# Designing a minibinder for aspartate transaminase

How can a small protein grip a surface that mixes nonpolar side chains, exposed backbone and charges of both signs? It must cover the greasy patches while replacing the hydrogen bonds that polar groups make with water. We study this problem on aspartate transaminase from Hyphomicrobiales, using a 71-residue minibinder. Every structure and every effect on binding here comes from computation, not experiment.

Target: MTEGAKTFARRSELMARGLAKIPELQFTPPDGAFYAFIGVGNLIGRKTPDGTVLADDTAIAAYLLNEFGLSSVPGAAFGSPSFIRLSIAASDAELESACERLAKLVASLSK

Starting binder: GGIEYNFTDEQVEIIRKRFRLVIEYYEKRGLEFSPEQEKFVRAFRKSPAAFREVLRKHFDEIQALFFTPLP

The predicted pose of the binder on its target:
Amino acid sequence: MTEGAKTFARRSELMARGLAKIPELQFTPPDGAFYAFIGVGNLIGRKTPDGTVLADDTAIAAYLLNEFGLSSVPGAAFGSPSFIRLSIAASDAELESACERLAKLVASLSK
Amino acid sequence: GGIEYNFTDEQVEIIRKRFRLVIEYYEKRGLEFSPEQEKFVRAFRKSPAAFREVLRKHFDEIQALFFTPLP
């Protein structure tokens, strides 16, 4: 296994552990690419504190950026609605921060 | 460096809109872009064609710099 493959396996495991604490989200392990897809389908239709309904992955990605500072690409850009895409080329600290911001996103939403 | 991407017009538009939101995030908060970010911000501001070219050649780097936890 190359050094790059070892690094990505470790970062994928780090994200998997962090996302395991957030059962509303689904983590799709990368298949050798430098990115992860995170399933946000369970959040579609939930409401922000001001009552705004998050109707799709684009709305969820925008809310995540504006309120929690986590920039992501909506899966719709890649034909994968109900997902958001994040780089795993980031440092361990950045990946941990991403998981923390995702936890805050989920905790902020109501049905 | 990295893999070159042949995004469709629709995909470029989605990514361009998200990139603009990141720029606005930085501007609203008085944040400065790093030197590594600045070359891509300049391409975005120069023209749609310049931005499409950096997306094609450098999307993996752009994703790591702009589609990540922000300050």

The binder's first helix lies against the target's A61, L65, P74 and A77. Its third helix meets the target's F78, R85 and S87, and its tail pairs backbone to backbone with the target's G69 and S71. Substitutions are always in the binder, and each trial is compared with the baseline, the best design so far.

Trial 1. We begin with F to M at position 66, in the third helix, where the backbone hydrogen-bonds to the target's S71. The variant should bind about as well as the baseline. That bond survives, plausibly because it needs no particular side chain, although the binder's R18 loses touch with the target's A61. The baseline stays.

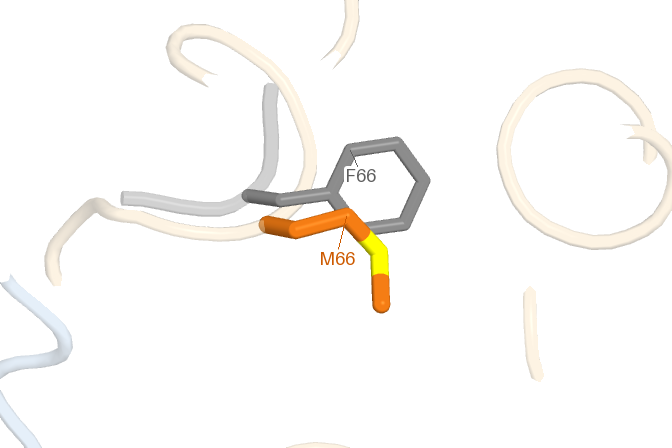
F to M at position 66, with no target residue close enough to draw; close-ups show old side chains in gray, new ones in orange and target residues in blue. Throughout, dashed lines are the polar contacts of just the one model drawn; some don't hold up in repeat predictions, and the text doesn't count them.

Trial 2. Y to D at position 5 changes a loop residue that grazes the target's R85, while F to I at position 59 changes a third-helix residue resting on the target's F78. Given both, we would expect essentially unaltered binding. D5 finds no steady partner and I59 only brushes the target, but the binder's I15 now meets F78, and its D60 and Q63 reach the target's Y35. These gains may offset the losses. Neither substitution is kept.

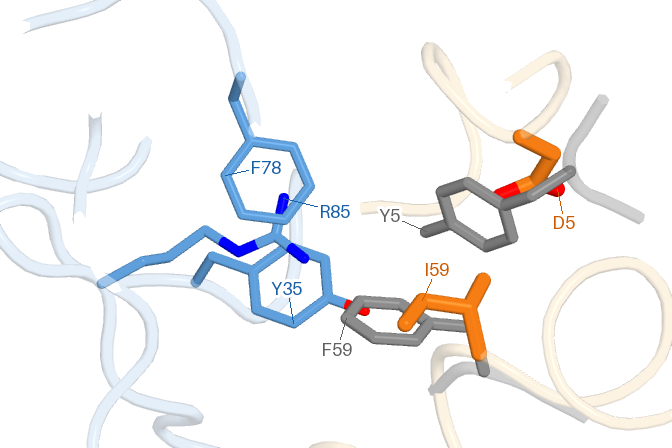
Y to D at position 5 and F to I at position 59, with target Y35, F78 and R85.

Trial 3. R to L at position 29 alters a first-helix residue that scarcely reaches the target's N66. The computed verdict is greatly reduced binding, and no reliable binding arrangement emerges. So faint an original contact does not explain the loss. R29 stays.

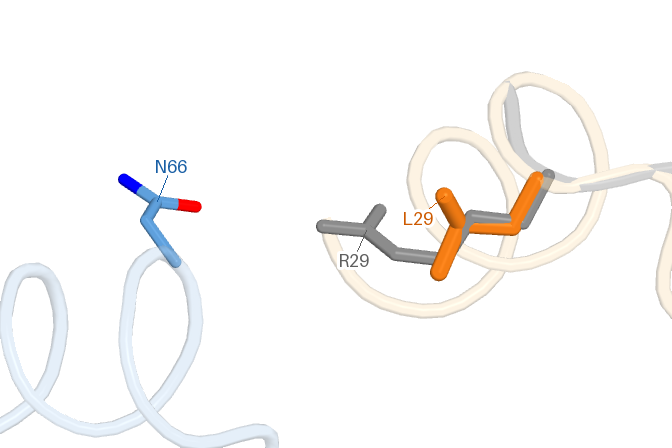
R to L at position 29, overlaid on the earlier pose, with target N66.

Trial 4. F to H at position 67 replaces a tail ring lying against the target's S71, S72 and V73. The predicted grip is looser than before. H67 hydrogen-bonds to S71 and still touches V73, but leaves S72. Despite new contacts elsewhere, the smaller, more polar ring seems a poorer cover for this patch, and we retain F67.

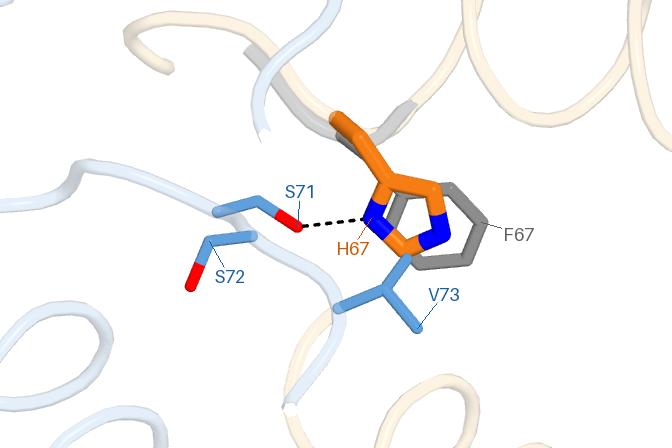
F to H at position 67, with target S71, S72 and V73.

Trial 5. F to I at position 7 changes a loop residue touching the target's F78, and A to N at position 64 changes a third-helix residue just within reach of the target's S87 and A89. Together they make predicted binding scarcely different. N64 hydrogen-bonds to S87 and the binder picks up the target's Y35, while positions 7 and 59 both let go of F78. The changes may cancel, and the baseline stands.

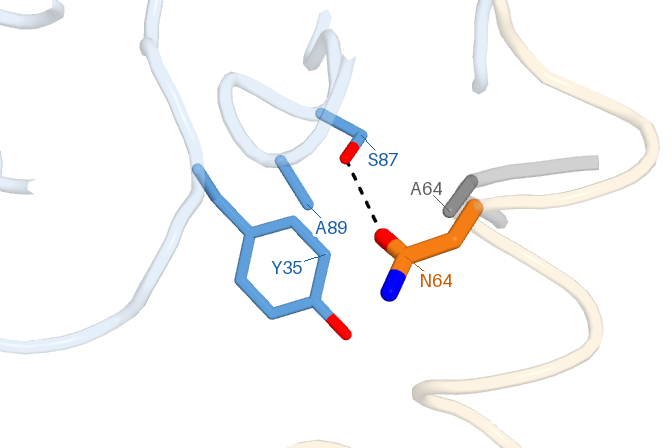
A to N at position 64, with target Y35, S87 and A89.

Trial 6. P to A at position 69 trims a tail residue nestled against the target's L70, S97, A98 and R101. In a word, the prediction is neutral. A69 makes only glancing contacts, suggesting that the proline's close fit is dispensable. With nothing gained, P69 remains.

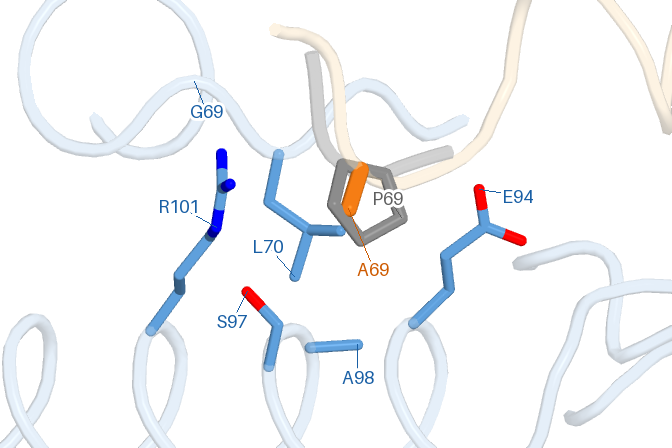
P to A at position 69, with target L70, S97, A98 and R101.

Trial 7. F to I at position 66 joins F to H at position 67, changing both the residue whose backbone bonds to the target's S71 and the ring covering the target's S71 to V73. This variant should bind far less tightly than the baseline, and it has no dependable pose. H67 alone costs less, so isoleucine probably adds to the damage, perhaps because its branching near the backbone suits the helix end poorly. We discard the pair.

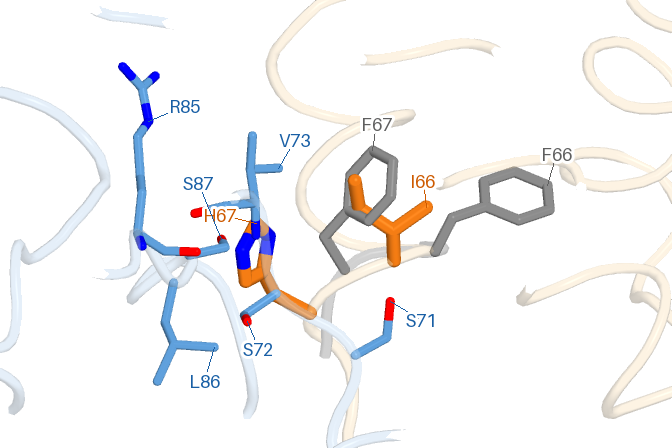
F to I at position 66 and F to H at position 67, overlaid on the earlier pose, with target S71 to V73 and R85 to S87.

Trial 8. Y to E at position 25 removes a first-helix ring from the target's L65 and G69, while P to G at position 69 removes the proline from the target's L70 and A98. We would expect sharply diminished binding, with no credible placement on the target. A charge on a nonpolar patch or a floppier tail could be responsible, but the trial cannot separate them. Both are dropped.

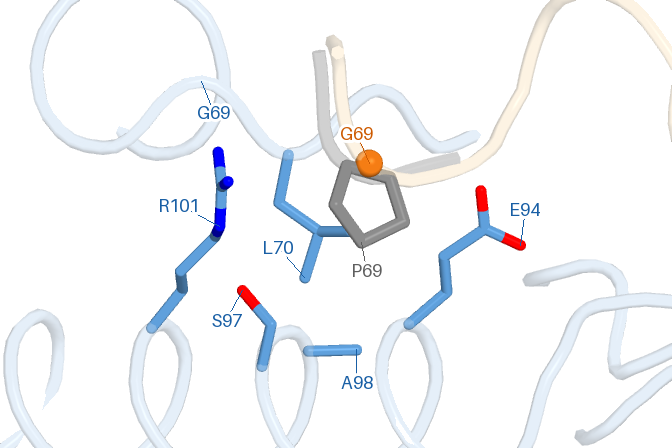
P to G at position 69, with target L70, S97, A98 and R101.

Trial 9. Y to F at position 5 removes the hydroxyl from a residue skimming the target's R85, and P to A at position 69 again shortens the residue beside the target's L70 and A98. The computed verdict is roughly unchanged binding. F5 has no lasting contact and A69 only light ones, so neither original side chain appears essential here. The baseline holds.

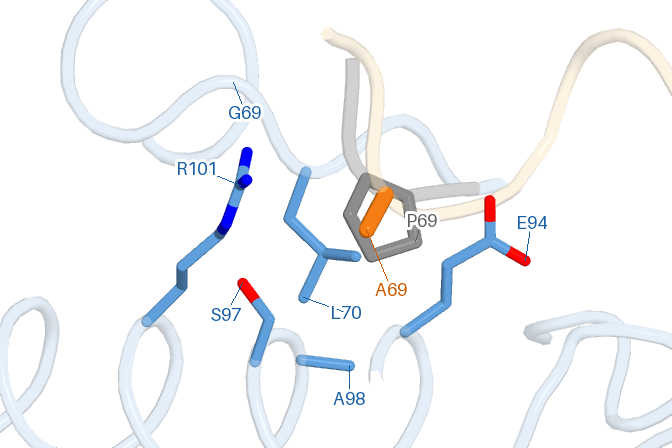
P to A at position 69, with target L70, E94, A98 and R101.

Trial 10. Q to E at position 63 changes a third-helix residue that hydrogen-bonds to the target's R85 and rests against R85 and S87. With it comes T to K at position 68, in the tail, whose backbone pairs with the target's S71. The modelled grip is much tighter than before. E63 forms a salt bridge with R85, and K68 forms one with the target's E94, while the packing and backbone pairing persist. Complementary charge is the likely reason, though we cannot divide the credit. This becomes the baseline.

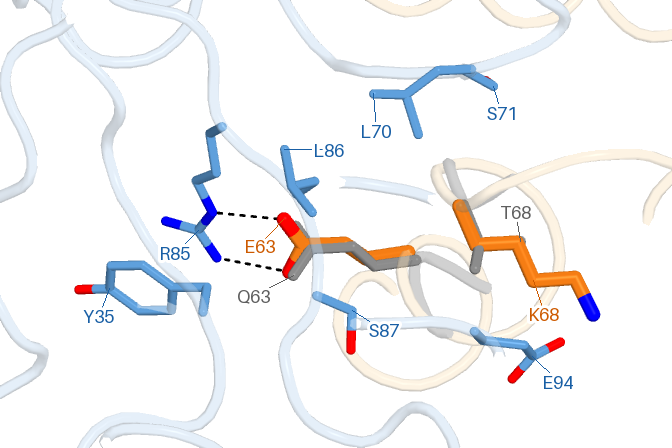
Q to E at position 63 and T to K at position 68, with target S71, R85, S87 and E94.

Trial 11. F to E at position 66 puts an acid on the backbone that bonds to the target's S71. This makes predicted binding much weaker and leaves the pose uncertain. Since methionine is tolerated, the trouble may be negative charge in a spot that prefers a nonpolar group. F66 stays.

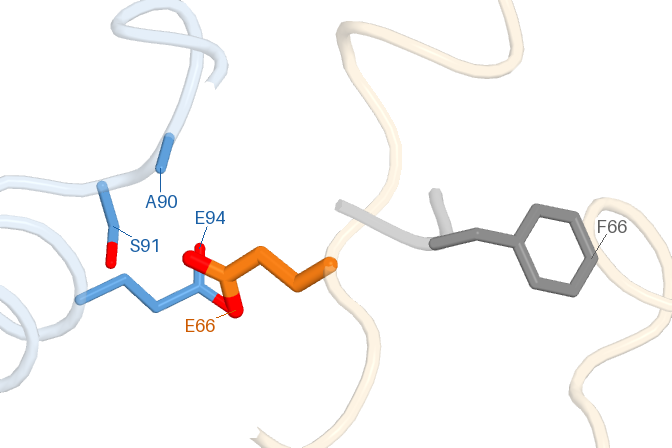
F to E at position 66, overlaid on the earlier pose, with target A90, S91 and E94.

Trial 12. F to P at position 67 again replaces the ring over the target's S71, S72 and V73. The prediction, in brief, is far worse, without a trustworthy pose. Proline offers less surface, restricts the backbone and lacks an amide hydrogen, any of which could upset the tail's fit. We reject it.

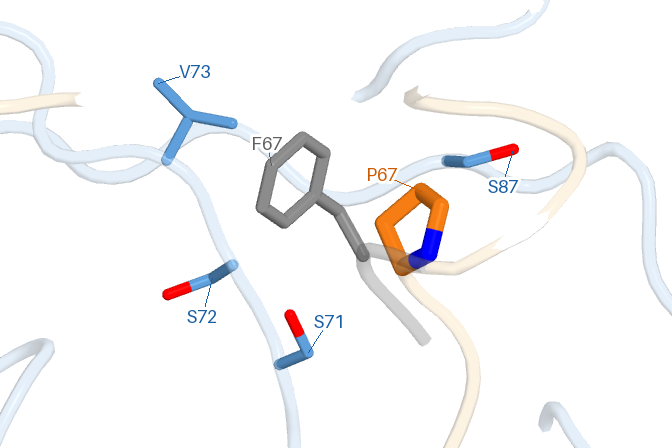
F to P at position 67, with target S71, S72, V73 and S87.

Trial 13. R to Q at position 18 shortens a first-helix residue that, in the current baseline, touches only the target's P74. The variant should bind more tightly. Q18 hydrogen-bonds to the backbone of the target's A61 and S72 and lies against A61 and P74. A neutral amide can both donate and accept hydrogen bonds, which probably suits this exposed backbone. The binder's L21 and F59 also gain contacts with the target's A62 and V73, respectively, while K68 loses its salt bridge. Q18 enters the baseline.

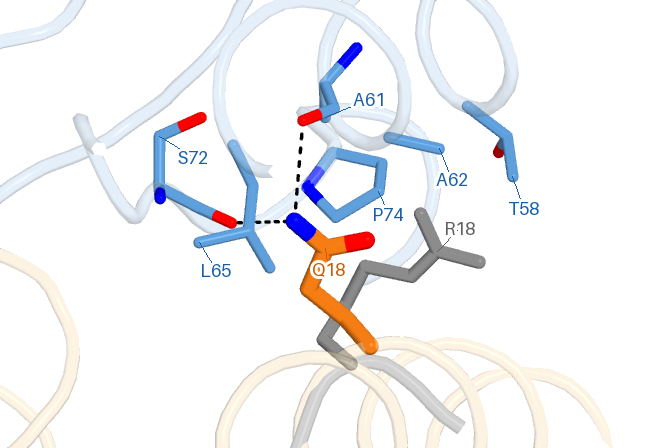
R to Q at position 18, with target A61, S72 and P74.

Trial 14. I to V at position 14 takes one carbon from a first-helix residue set against the target's P74, A76 and A77. We would expect binding to be about unaltered. V14 keeps all these partners, so the extra carbon seems to matter little. I14 remains.

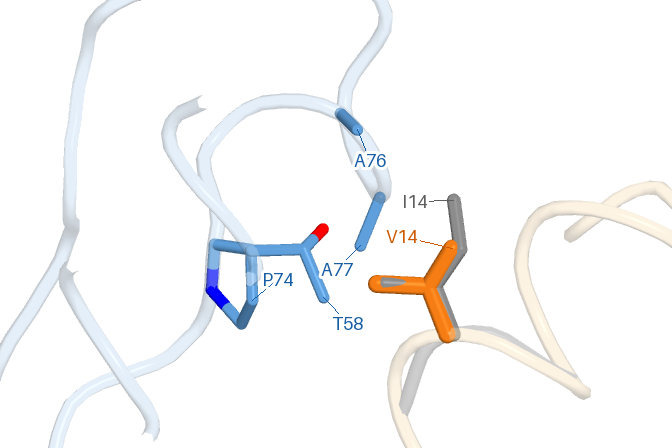
I to V at position 14, with target P74, A76 and A77.

Trial 15. F to R at position 67 changes the residue that covers the target's S71 to V73 and now also pairs with the backbone of the target's S87. The computed verdict is reduced binding. R67 keeps that pairing, touches S72 and V73, and hydrogen-bonds to S71. Elsewhere some contacts appear, but the binder's Y5, F59 and E63 each lose one. As with histidine, a hydrogen bond seems a poor trade for the nonpolar ring, so F67 stays.

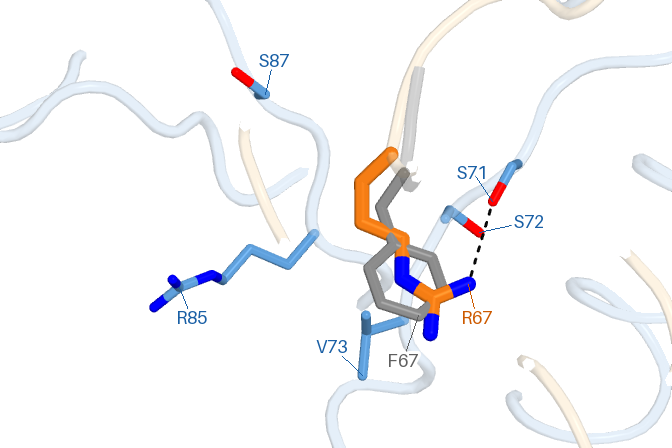
F to R at position 67, with target S71, S72, V73 and S87.

Trial 16. K to R at position 68 preserves the charge of a residue now held by its backbone pairing with the target's S71. The predicted grip is hardly tighter or looser than before. R68 keeps the pairing, forms a salt bridge with the target's E94 and reaches the target's A89 and A90. The contacts do not explain why this brings no gain. We keep K68.

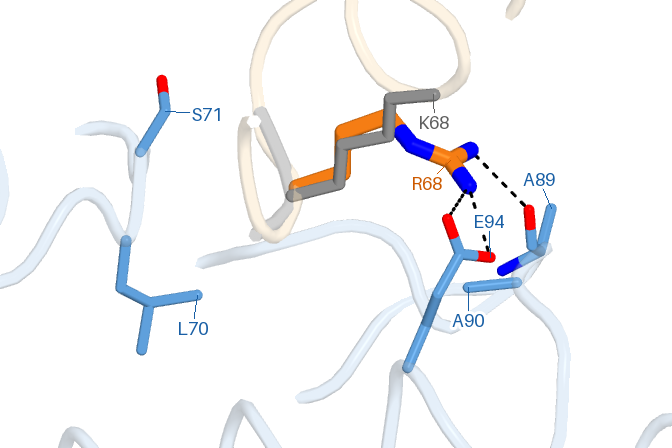
K to R at position 68, with target S71, A89, A90 and E94.

Trial 17. E to K at position 63 reverses the charge of the residue that touches the target's S87 and forms a salt bridge with the target's R85. This makes predicted binding weaker. K63 settles against the target's Y35 with its positive charge close to R85, and the binder's Y5 loses its hydrogen bond to that arginine. Repulsion in place of attraction is the likely cause, and E63 is retained.

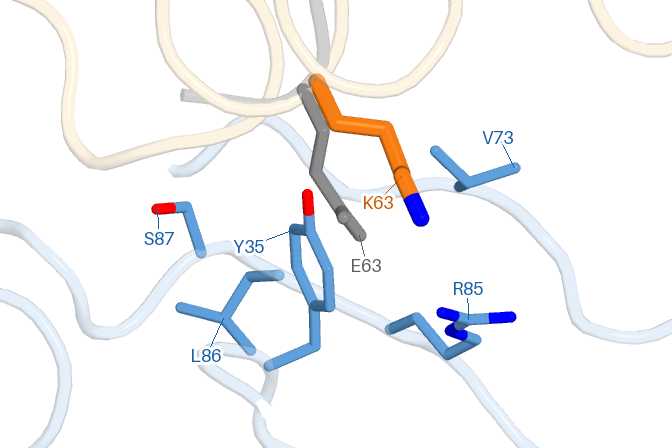
E to K at position 63, with target Y35, R85 and S87.

The best design overall is that of trial 13, carrying R to Q at position 18, Q to E at position 63 and T to K at position 68. It is predicted to bind far better than the starting design, with a confidently modelled interface.

Final binder: GGIEYNFTDEQVEIIRKQFRLVIEYYEKRGLEFSPEQEKFVRAFRKSPAAFREVLRKHFDEIEALFFKPLP

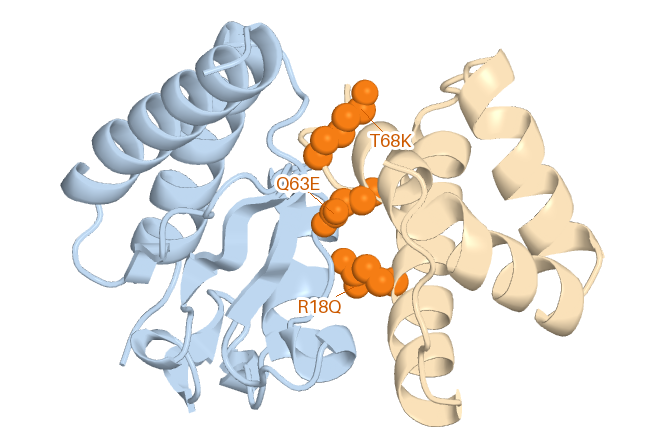
The final complex, with the target pale blue, the binder pale orange and side chains that differ from the start as orange spheres.

What does this target want? The predictions favor a neutral amide at binder position 18, facing the backbone of the target's A61 and S72, and an acid at position 63, facing the target's R85. They favor phenylalanine at position 67, in a tail that pairs with the target's backbone. Lysine and arginine serve equally at position 68, though their salt bridge to the target's E94 may be optional.

Nonpolar contacts complete the modelled interface: isoleucine or valine at binder position 14, Y25 on the target's L65, and F7 and F59 on the target's F78, although those three rings are never tested singly. Position 66 accepts phenylalanine or methionine, and position 69 proline or alanine. The predictions argue against leucine at 29, lysine at 63, glutamate and possibly isoleucine at 66, histidine, arginine or proline at 67, and glutamate at 25 combined with glycine at 69.